Client: A tryptophan in a loop marks the site on my target, the transglycosylase SLT domain-containing protein from Megalodesulfovibrio gigas.

The target sequence is: MWGECVSKSNSTSLRKESAMSGDAILAILDAAAGEFGLPSNVVVAVAKVESGLNSYAIRFEPQYRWLVDARDLRPLSTPGASPPQSFPSLRGCSGLTEWAAQKTSWGLMQVMGAVARERGFQGVFLSELCVPAVGAHYGCKHLRHLHARFFDRHGWAGVLAAYNAGSPTADAGRAYARKVQERMQ

My starting minibinder, 64 residues long, is: MSKKTEKELSELVQKLTNDKTREKAISDILAVAKKNGLSVEDVLDALGVSDTPSEWVMKEIRKQ

The two are predicted to dock like this:
Amino acid sequence: MWGECVSKSNSTSLRKESAMSGDAILAILDAAAGEFGLPSNVVVAVAKVESGLNSYAIRFEPQYRWLVDARDLRPLSTPGASPPQSFPSLRGCSGLTEWAAQKTSWGLMQVMGAVARERGFQGVFLSELCVPAVGAHYGCKHLRHLHARFFDRHGWAGVLAAYNAGSPTADAGRAYARKVQERMQ
Amino acid sequence: MSKKTEKELSELVQKLTNDKTREKAISDILAVAKKNGLSVEDVLDALGVSDTPSEWVMKEIRKQ
Repeated sequence: MWGECVSKSNSTSLRKESAMSGDAILAILDAAAGEFGLPSNVVVAVAKVESGLNSYAIRFEPQYRWLVDARDLRPLSTPGASPPQSFPSLRGCSGLTEWAAQKTSWGLMQVMGAVARERGFQGVFLSELCVPAVGAHYGCKHLRHLHARFFDRHGWAGVLAAYNAGSPTADAGRAYARKVQERMQ
Repeated sequence: MSKKTEKELSELVQKLTNDKTREKAISDILAVAKKNGLSVEDVLDALGVSDTPSEWVMKEIRKQ
């Protein structure tokens, strides 16, 4: 026999809690931006474009190939979109789950799971990137990394293009950078 | 860089994911760069956001 469930809570109370979490999400993004020396308006604009500030956002990207062994954070290669039989994972996560999760963009800033592993994420489940503070941290860590690689040659437009399109010079990345800049105001 | 060169590099970058073709693909990437007058930075831009292909190509450059 278990206690009362969520069904006894009225939906208005749950929606009020979600509305207040919006302000908490902005504070989390601001704190992560500060931690990595990034402008808060850029980081918030990226999260708005990527997820609409919805920390539950995910998107499967079957063509992403630069996968990582979560056990030692070293690079792997895969032959394509099909899952390998014995993809390496941490204890408690199946290989197929880790494979799919590395090919997924997670949370507020839509950090690719494999990229989060490259940036040092060691949690058993990549779905932890949907936790606002975790997703903001690894999104900002990656954005700082791209800034270090591309800012001097390509400016913010190139850094943002790399974040979204995988290259500082991609045509789709230019459109993305404009969308971010519009939300920085 | 030309769209033909970008496509050629992209195809070579995909070969980096196969252990058997990786060494030749790195050599071919560098040959395409030399033929087309590309800087190291142009090559790194074409390798994308993952550290892995960039580290492999830079390791080969440092040997030479």

How do they meet?

Consultant: Every structure and binding outcome here comes from computation, with nothing measured. The binder's first and fourth helices rest against that tryptophan, target Trp66, while acidic residues on its third helix face target Arg153. Substitutions are always in the binder, and residues from Arg65 upward are the target's. Each mutant is compared with the parent sequence, the best design so far.

Client: Can you tell me whether p.Ser39Asp/p.Glu41Asp/p.Gly48His/p.Asp51Tyr improves or worsens binding? Ser39 grazes Arg153, Glu41 rests against it, and the Gly48 backbone hydrogen-bonds to Arg149. Asp51 salt-bridges Arg119 and hydrogen-bonds to Glu118 and His145.

Consultant: It is predicted to worsen it, and no reliable pose emerges. Tyrosine cannot replace the charge pairing with Arg119, which may contribute, although four simultaneous substitutions obscure the cause.

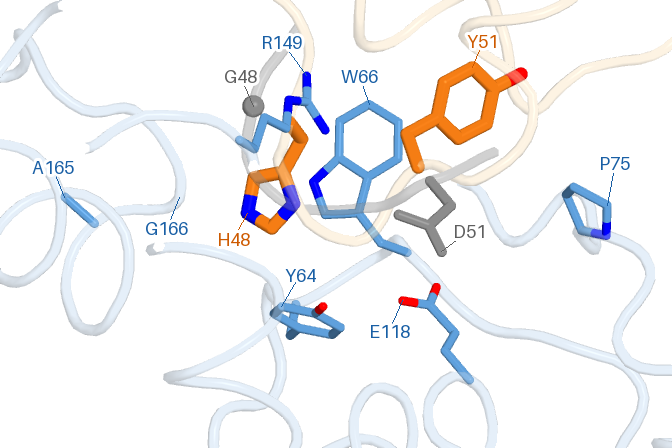
Binder p.Asp51Tyr/p.Gly48His near target Trp66, Glu118 and Arg149, with old side chains gray, new ones orange and target residues blue. Throughout, dashed lines are the polar contacts of just the one model drawn; some don't hold up in repeat predictions, and the text doesn't count them.

Client: Estimate whether p.Leu16Phe/p.Asp42Gln/p.Ser50Glu/p.Pro53His improves, impairs or maintains binding. Leu16, Ser50 and Pro53 all touch Trp66, Ser50 hydrogen-bonds to Glu118, and Asp42 pairs with Arg153.

Consultant: It likely impairs predicted binding. The binder cannot be placed with confidence. One plausible problem is that Glu50 puts a negative charge beside the target's Glu118.

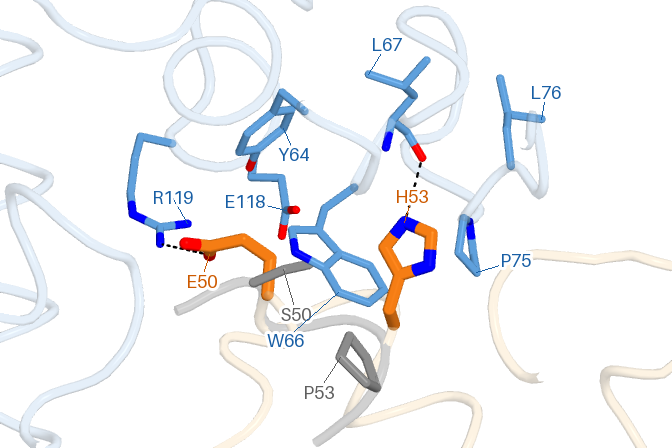
Binder p.Ser50Glu/p.Pro53His near target Trp66, Pro75 and Glu118.

Client: What's p.Thr17Ser/p.Ala46Tyr/p.Pro53Phe/p.Ser54Gly likely to do? Thr17 contacts Arg65, Trp66 and Ser77, Ala46 has no steady partner, Pro53 touches Trp66, and Ser54 hydrogen-bonds to Arg149.

Consultant: Likely enhance predicted binding greatly, so this becomes the parent sequence. The pose shifts: Phe53 covers Trp66 and Pro75, Tyr46 meets Thr169, Ser17 bonds backbone to backbone with Thr78, and Gly54 has no steady contact. Binder Arg22 gains a bond to the Leu76 backbone, Val49 reaches Trp66, and Asp45 trades Arg153 and His154 for a salt bridge with Arg149. A phenyl ring plausibly suits the tryptophan and proline surfaces, but no single substitution can take the credit.

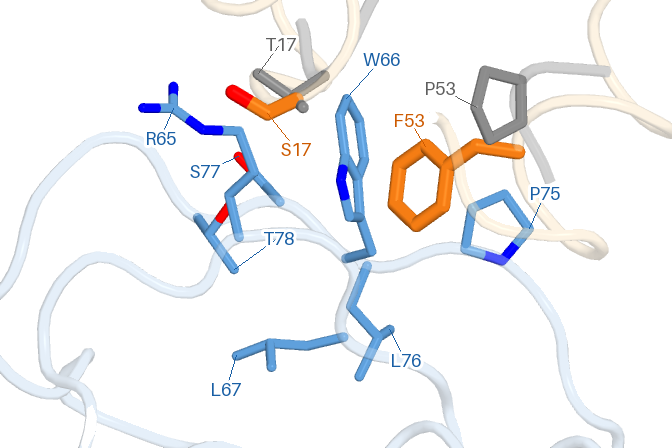
Binder p.Thr17Ser/p.Pro53Phe near target Arg65, Trp66, Pro75 and Thr78.

Client: For my report, what is the expected effect of p.Leu16Ala/p.Asp45Glu? Leu16 lies against Trp66, while Asp45 pairs with Arg149 and contacts Phe150 and Ser167.

Consultant: It is expected to diminish binding. Ala16 loses Trp66, the longer Glu45 turns to Arg153 and His154, and the Ser17 bond to Thr78 disappears. New contacts from binder Gln14 apparently fail to make up for these changes.

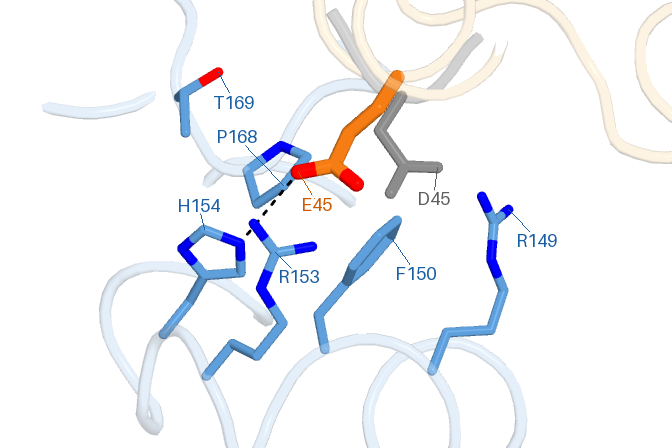
Binder p.Asp45Glu near target Arg149, Arg153 and His154.

Client: How would p.Leu16Lys/p.Tyr46Val change engagement with the target? Leu16, on the first helix, touches Trp66, and Tyr46, on the third, touches Thr169.

Consultant: It sharply weakens modelled engagement, leaving no dependable pose. Adding charge beside Trp66 while shrinking the side chain at Thr169 could disturb two separate patches at once.

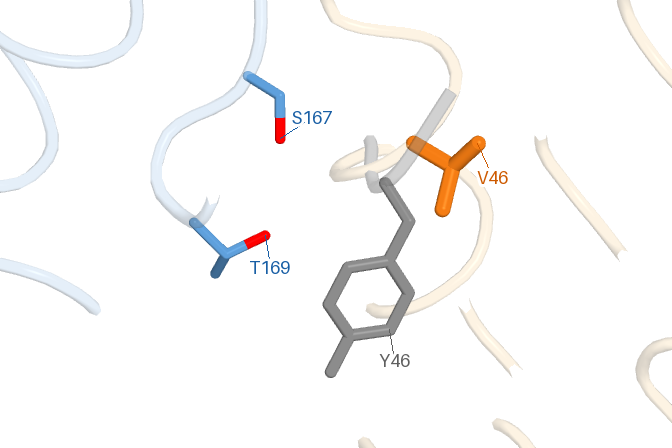
Binder p.Tyr46Val near target Ser167 and Thr169.

Client: Does p.Tyr46Ala/p.Leu47Phe/p.Thr52Ser/p.Phe53Pro improve or worsen binding? Tyr46 meets Thr169 and Leu47 has no steady contact. Thr52 touches Val68, Arg74 and Pro75 and bonds to Glu118, while Phe53 covers Trp66 and Pro75.

Consultant: It worsens predicted binding considerably. Ala46 loses its contact, and Phe47 only brushes Gly166. Ser52 keeps Pro75 and Glu118 but gives up Val68 and Arg74, and Pro53 keeps only Trp66. Removing threonine's methyl group and two interface rings probably sacrifices useful packing.

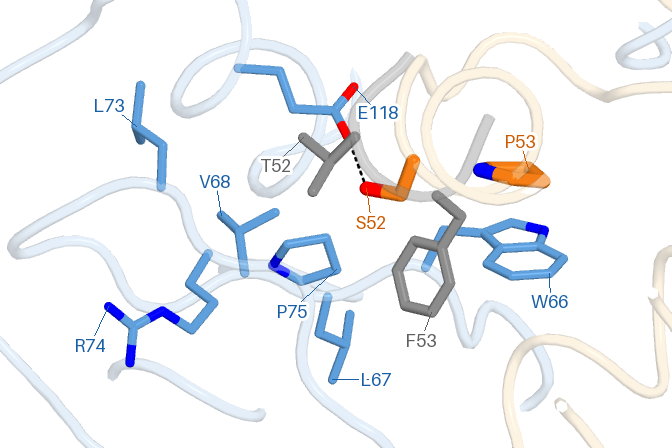
Binder p.Thr52Ser/p.Phe53Pro near target Trp66, Val68, Pro75 and Glu118.

Client: Estimate the effect of p.Val13Tyr/p.Asn18Leu/p.Asp42Gln/p.Phe53Trp. Val13 sits against Arg65 and Trp66, Asn18 skims Ser77 and Pro79, Asp42 pairs with Arg153, and Phe53 spans Trp66 and Pro75.

Consultant: It likely impairs computed binding severely. Trp53 additionally reaches Leu76 and Ser77, and Leu18 finds Trp66, but Tyr13 scarcely meets Arg65 and Gln42 loses Arg153. Leu16 and Ser17 also lose contacts, so the added bulk may unseat the first helix.

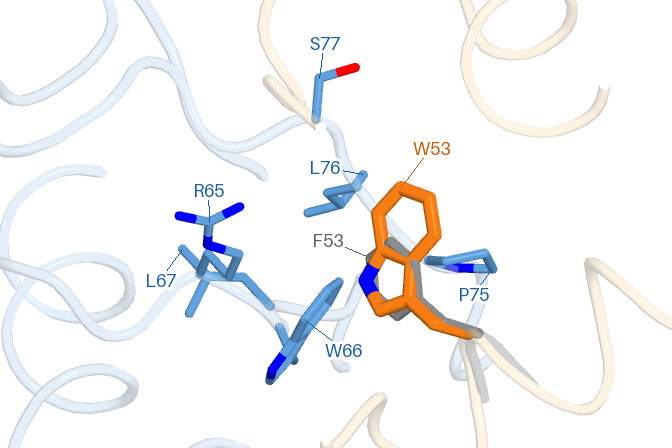
Binder p.Phe53Trp near target Trp66, Pro75, Leu76 and Ser77.

Client: What's p.Arg22Lys/p.Ser50Lys likely to do? Arg22, on the second helix, bonds to the Leu76 backbone. Ser50, in a loop, contacts Trp66 and Glu118.

Consultant: Likely diminish predicted binding greatly, with no trustworthy pose. Lysine might seem a good partner for Glu118, but it may be too long for serine's place. Lys22 could also share the blame.

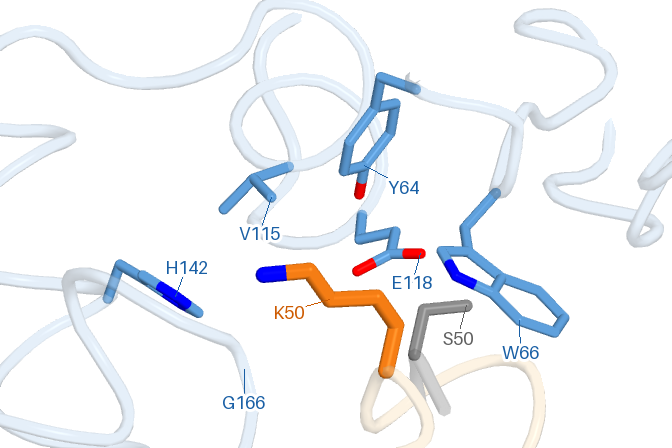
Binder p.Ser50Lys near target Trp66 and Glu118.

Client: Briefly, what is the expected effect of p.Val13Leu/p.Asp19Glu/p.Ser50Leu/p.Phe53Ser? Asp19 hydrogen-bonds to Ser77 through both backbone and side chain, and the other three all touch Trp66.

Consultant: It is expected to diminish binding markedly. The pose is too uncertain to show contacts, but leucine lacks the hydroxyl that bonds to Glu118, and serine offers little of phenylalanine's nonpolar surface. Either could matter.

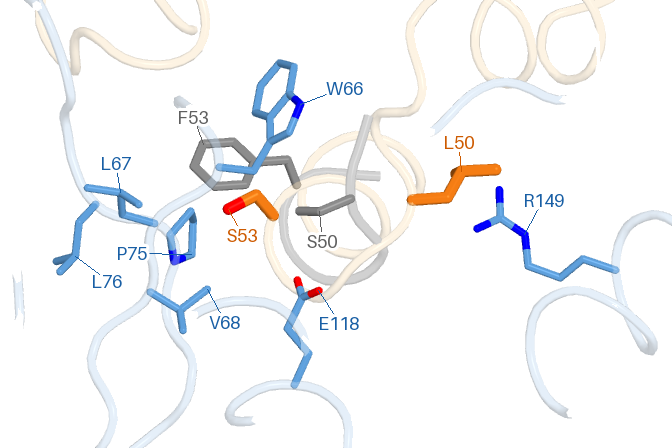
Binder p.Ser50Leu/p.Phe53Ser, overlaid on the parent pose, near target Trp66, Pro75 and Glu118.

Client: How would p.Asn18Asp/p.Arg22Gln/p.Tyr46Gln/p.Phe53Tyr change engagement? Asn18 grazes Ser77 and Pro79, Arg22 bonds to Leu76, Tyr46 meets Thr169, and Phe53 covers Trp66 and Pro75.

Consultant: It weakens predicted engagement. Tyr53 retains the packing and adds hydrogen bonds to the Leu67 and Leu76 backbones. Gln22 bonds to Ser77, while Asp18 and Gln46 make only glancing contact. Binder Ser17 and Asp19 lose their backbone bonds to the target loop, which may outweigh the gains.

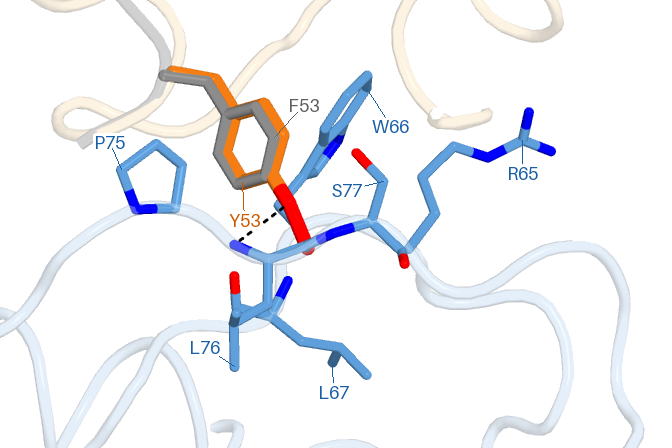
Binder p.Phe53Tyr near target Trp66, Leu67, Pro75 and Leu76.

Client: Can you tell me whether p.Asp45Leu/p.Phe53Leu improves or worsens binding? Asp45 contacts Arg149, Phe150 and Ser167, and Phe53 lies on Trp66 and Pro75.

Consultant: It is predicted to worsen it substantially. Leu53 still touches both partners, but Leu45 keeps only Phe150. Losing the Arg149 salt bridge is a plausible cause, though leucine may also be a poorer fit than the flat ring at 53.

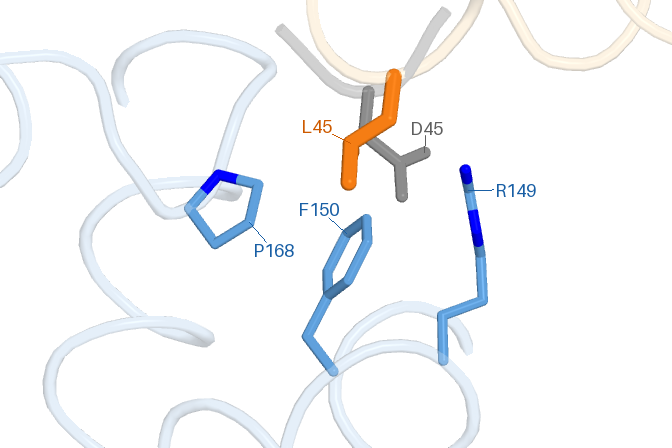
Binder p.Asp45Leu near target Arg149, Phe150 and Pro168.

Client: Estimate whether p.Asp19Lys/p.Asp42Gly/p.Tyr46Phe/p.Val49Glu improves, impairs or maintains binding. The existing residues contact Ser77, Arg153, Thr169 and Trp66, respectively.

Consultant: It likely impairs modelled binding heavily, and no convincing pose appears. Glu49 would bring charge into a nonpolar contact, and the Lys19 side chain cannot accept a hydrogen bond as aspartate can. Both explanations remain tentative.

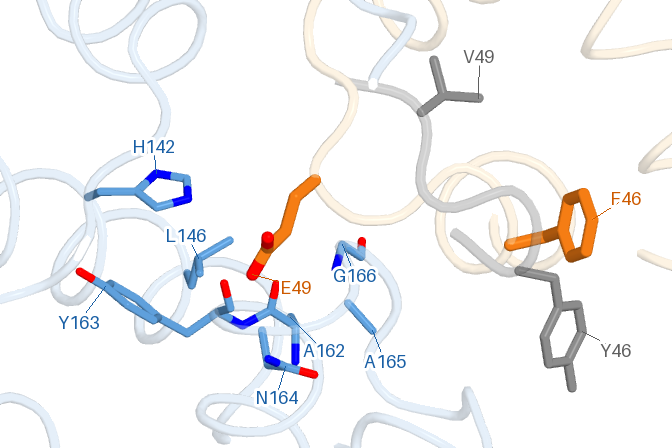
Binder p.Val49Glu/p.Tyr46Phe, overlaid on the parent pose, near target Leu146, Ala162 and Gly166.

Client: What's p.Asp19Glu/p.Phe53Pro likely to do? Asp19 holds Ser77 from a binder loop, and Phe53 meets Trp66 and Pro75 from the fourth helix.

Consultant: Likely diminish predicted binding. Glu19 hardly reaches Ser77, and Pro53 touches only Trp66. The pose shifts, with Asp45 returning from Arg149 to Arg153. This partial return to the starting arrangement suggests that Phe53 helps set the pose, although Glu19 may contribute to the shift.

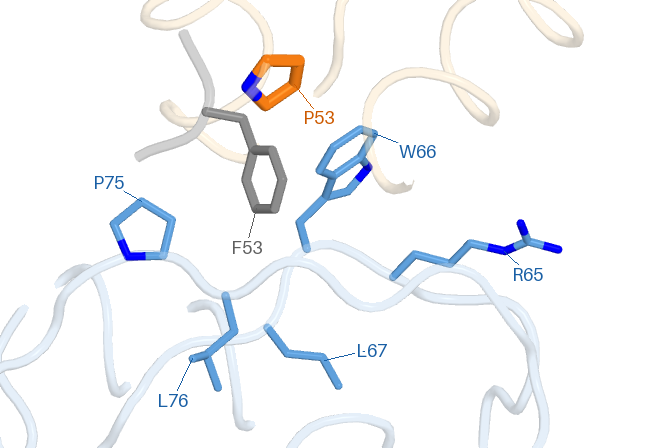
Binder p.Phe53Pro near target Trp66 and Pro75.

Client: In short, what is the expected effect of p.Val13Met/p.Tyr46Arg/p.Gly48Trp/p.Ser50Met? Val13 and Ser50 touch Trp66, the Gly48 backbone bonds to it, and Tyr46 meets Thr169.

Consultant: It is expected to diminish binding greatly, and the binder's placement becomes uncertain. Large side chains at 48 and 50 probably crowd the loop against Trp66, and methionine gives up the hydroxyl for Glu118.

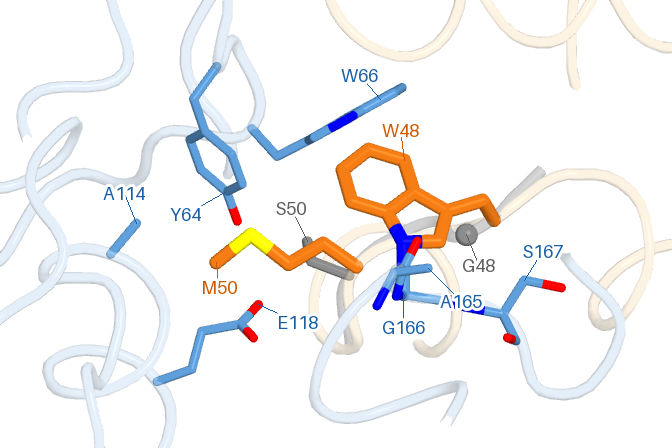
Binder p.Gly48Trp/p.Ser50Met near target Trp66, Glu118 and Gly166.

Client: How would p.Leu16Arg/p.Asp19Gly/p.Arg22Glu/p.Tyr46Arg change engagement? Their current partners are Trp66, Ser77, the Leu76 backbone and Thr169, in that order.

Consultant: It strongly weakens computed engagement. Arg16 still lies against Trp66, but Gly19 has no steady contact, Glu22 only grazes Ser77, and Arg46 skims Ser167 and Thr169. Ser17 also loses Thr78. The likely cost is the loss of hydrogen bonds along the target loop, where glutamate cannot act as a donor in arginine's place.

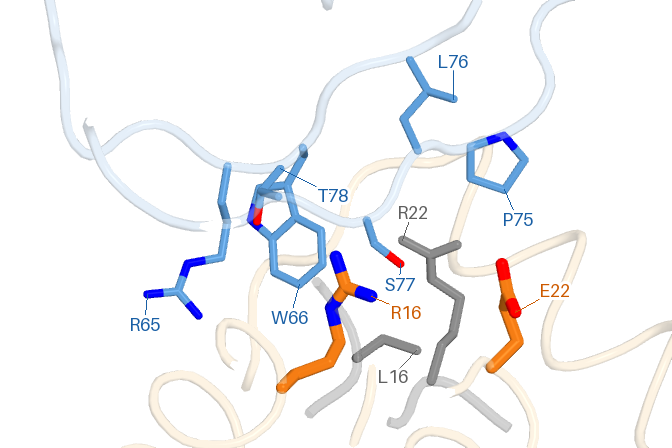
Binder p.Leu16Arg/p.Arg22Glu near target Trp66, Leu76 and Ser77.

Client: Does p.Arg22Tyr/p.Ser50Tyr improve or worsen binding? Arg22 bonds to the Leu76 backbone, and Ser50 touches Trp66 while bonding to Glu118.

Consultant: It worsens predicted binding by a wide margin, with no credible pose. Tyrosine keeps a hydroxyl at 50 but carries it on a bulky ring, so size may be the problem. The effect of Tyr22 cannot be separated out.

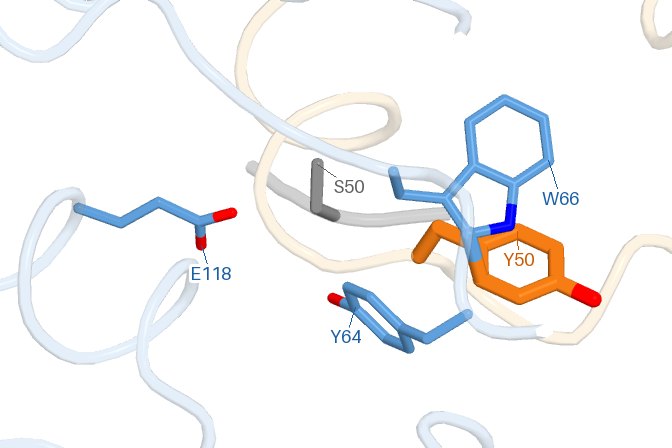
Binder p.Ser50Tyr near target Tyr64, Trp66 and Glu118.

Client: Estimate the effect of p.Asp42Glu/p.Leu47Phe, both on the third helix. Asp42 salt-bridges Arg153, and Leu47 has no steady target contact.

Consultant: It likely improves predicted binding, and this becomes the parent sequence. Neither new residue touches the target steadily, so that salt bridge is gone. Elsewhere, binder Gln14 settles against Arg65 and Ser17 adds a hydrogen bond to the Thr78 backbone. Contacts at the substituted positions do not explain the gain, which may be indirect.

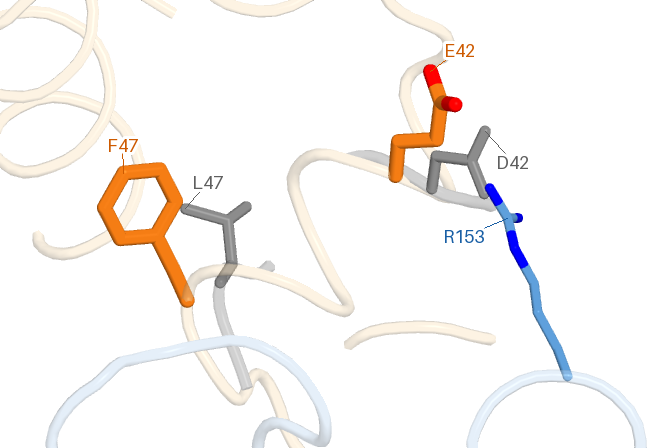
Binder p.Asp42Glu/p.Leu47Phe with target Arg153.

Client: Which design comes out best overall?

Consultant: That mutant, which carries p.Thr17Ser/p.Asp42Glu/p.Ala46Tyr/p.Leu47Phe/p.Pro53Phe/p.Ser54Gly. It is predicted to bind far better than the start, with a confidently modelled interface.

Its sequence is: MSKKTEKELSELVQKLSNDKTREKAISDILAVAKKNGLSVEEVLDYFGVSDTFGEWVMKEIRKQ

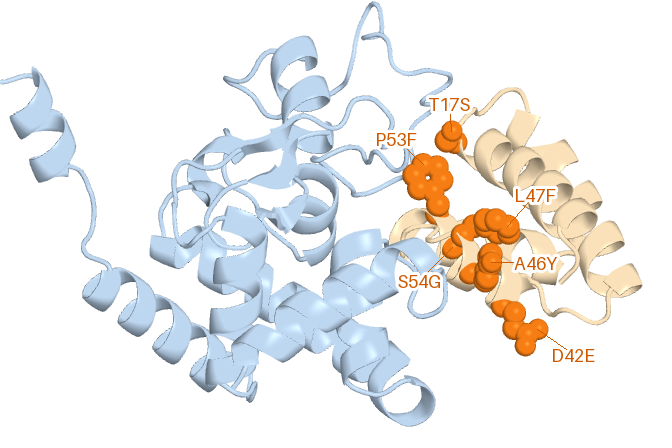
The whole final complex, with the target pale blue, the binder pale orange and side chains that differ from the start as orange spheres.

Client: So what does this target want from a binder?

Consultant: The predictions favor nonpolar packing around target Trp66 from binder Val13, Leu16, Val49 and Phe53, with Thr52, Phe53 and Trp56 covering Pro75. They also favor hydrogen bonds to the target's Leu76 to Thr78 stretch, supplied by short polar Ser17 and Asp19 and the long donor Arg22. Aspartates at binder 45 and 51 complement target Arg149 and Arg119, while the hydroxyls of Ser50 and Thr52 serve Glu118. The salt bridge to Arg153 appears dispensable.

Because substitutions always come in groups, each preference is an inference. Still, the predictions favor keeping phenylalanine at 53 and small residues at 48 and 50, since every mutant altering Gly48 or Ser50 lacks a reliable pose. They argue against bulk in that loop, new charges beside Trp66, and extra contacts gained at the expense of the backbone bonds to Ser77 and Thr78.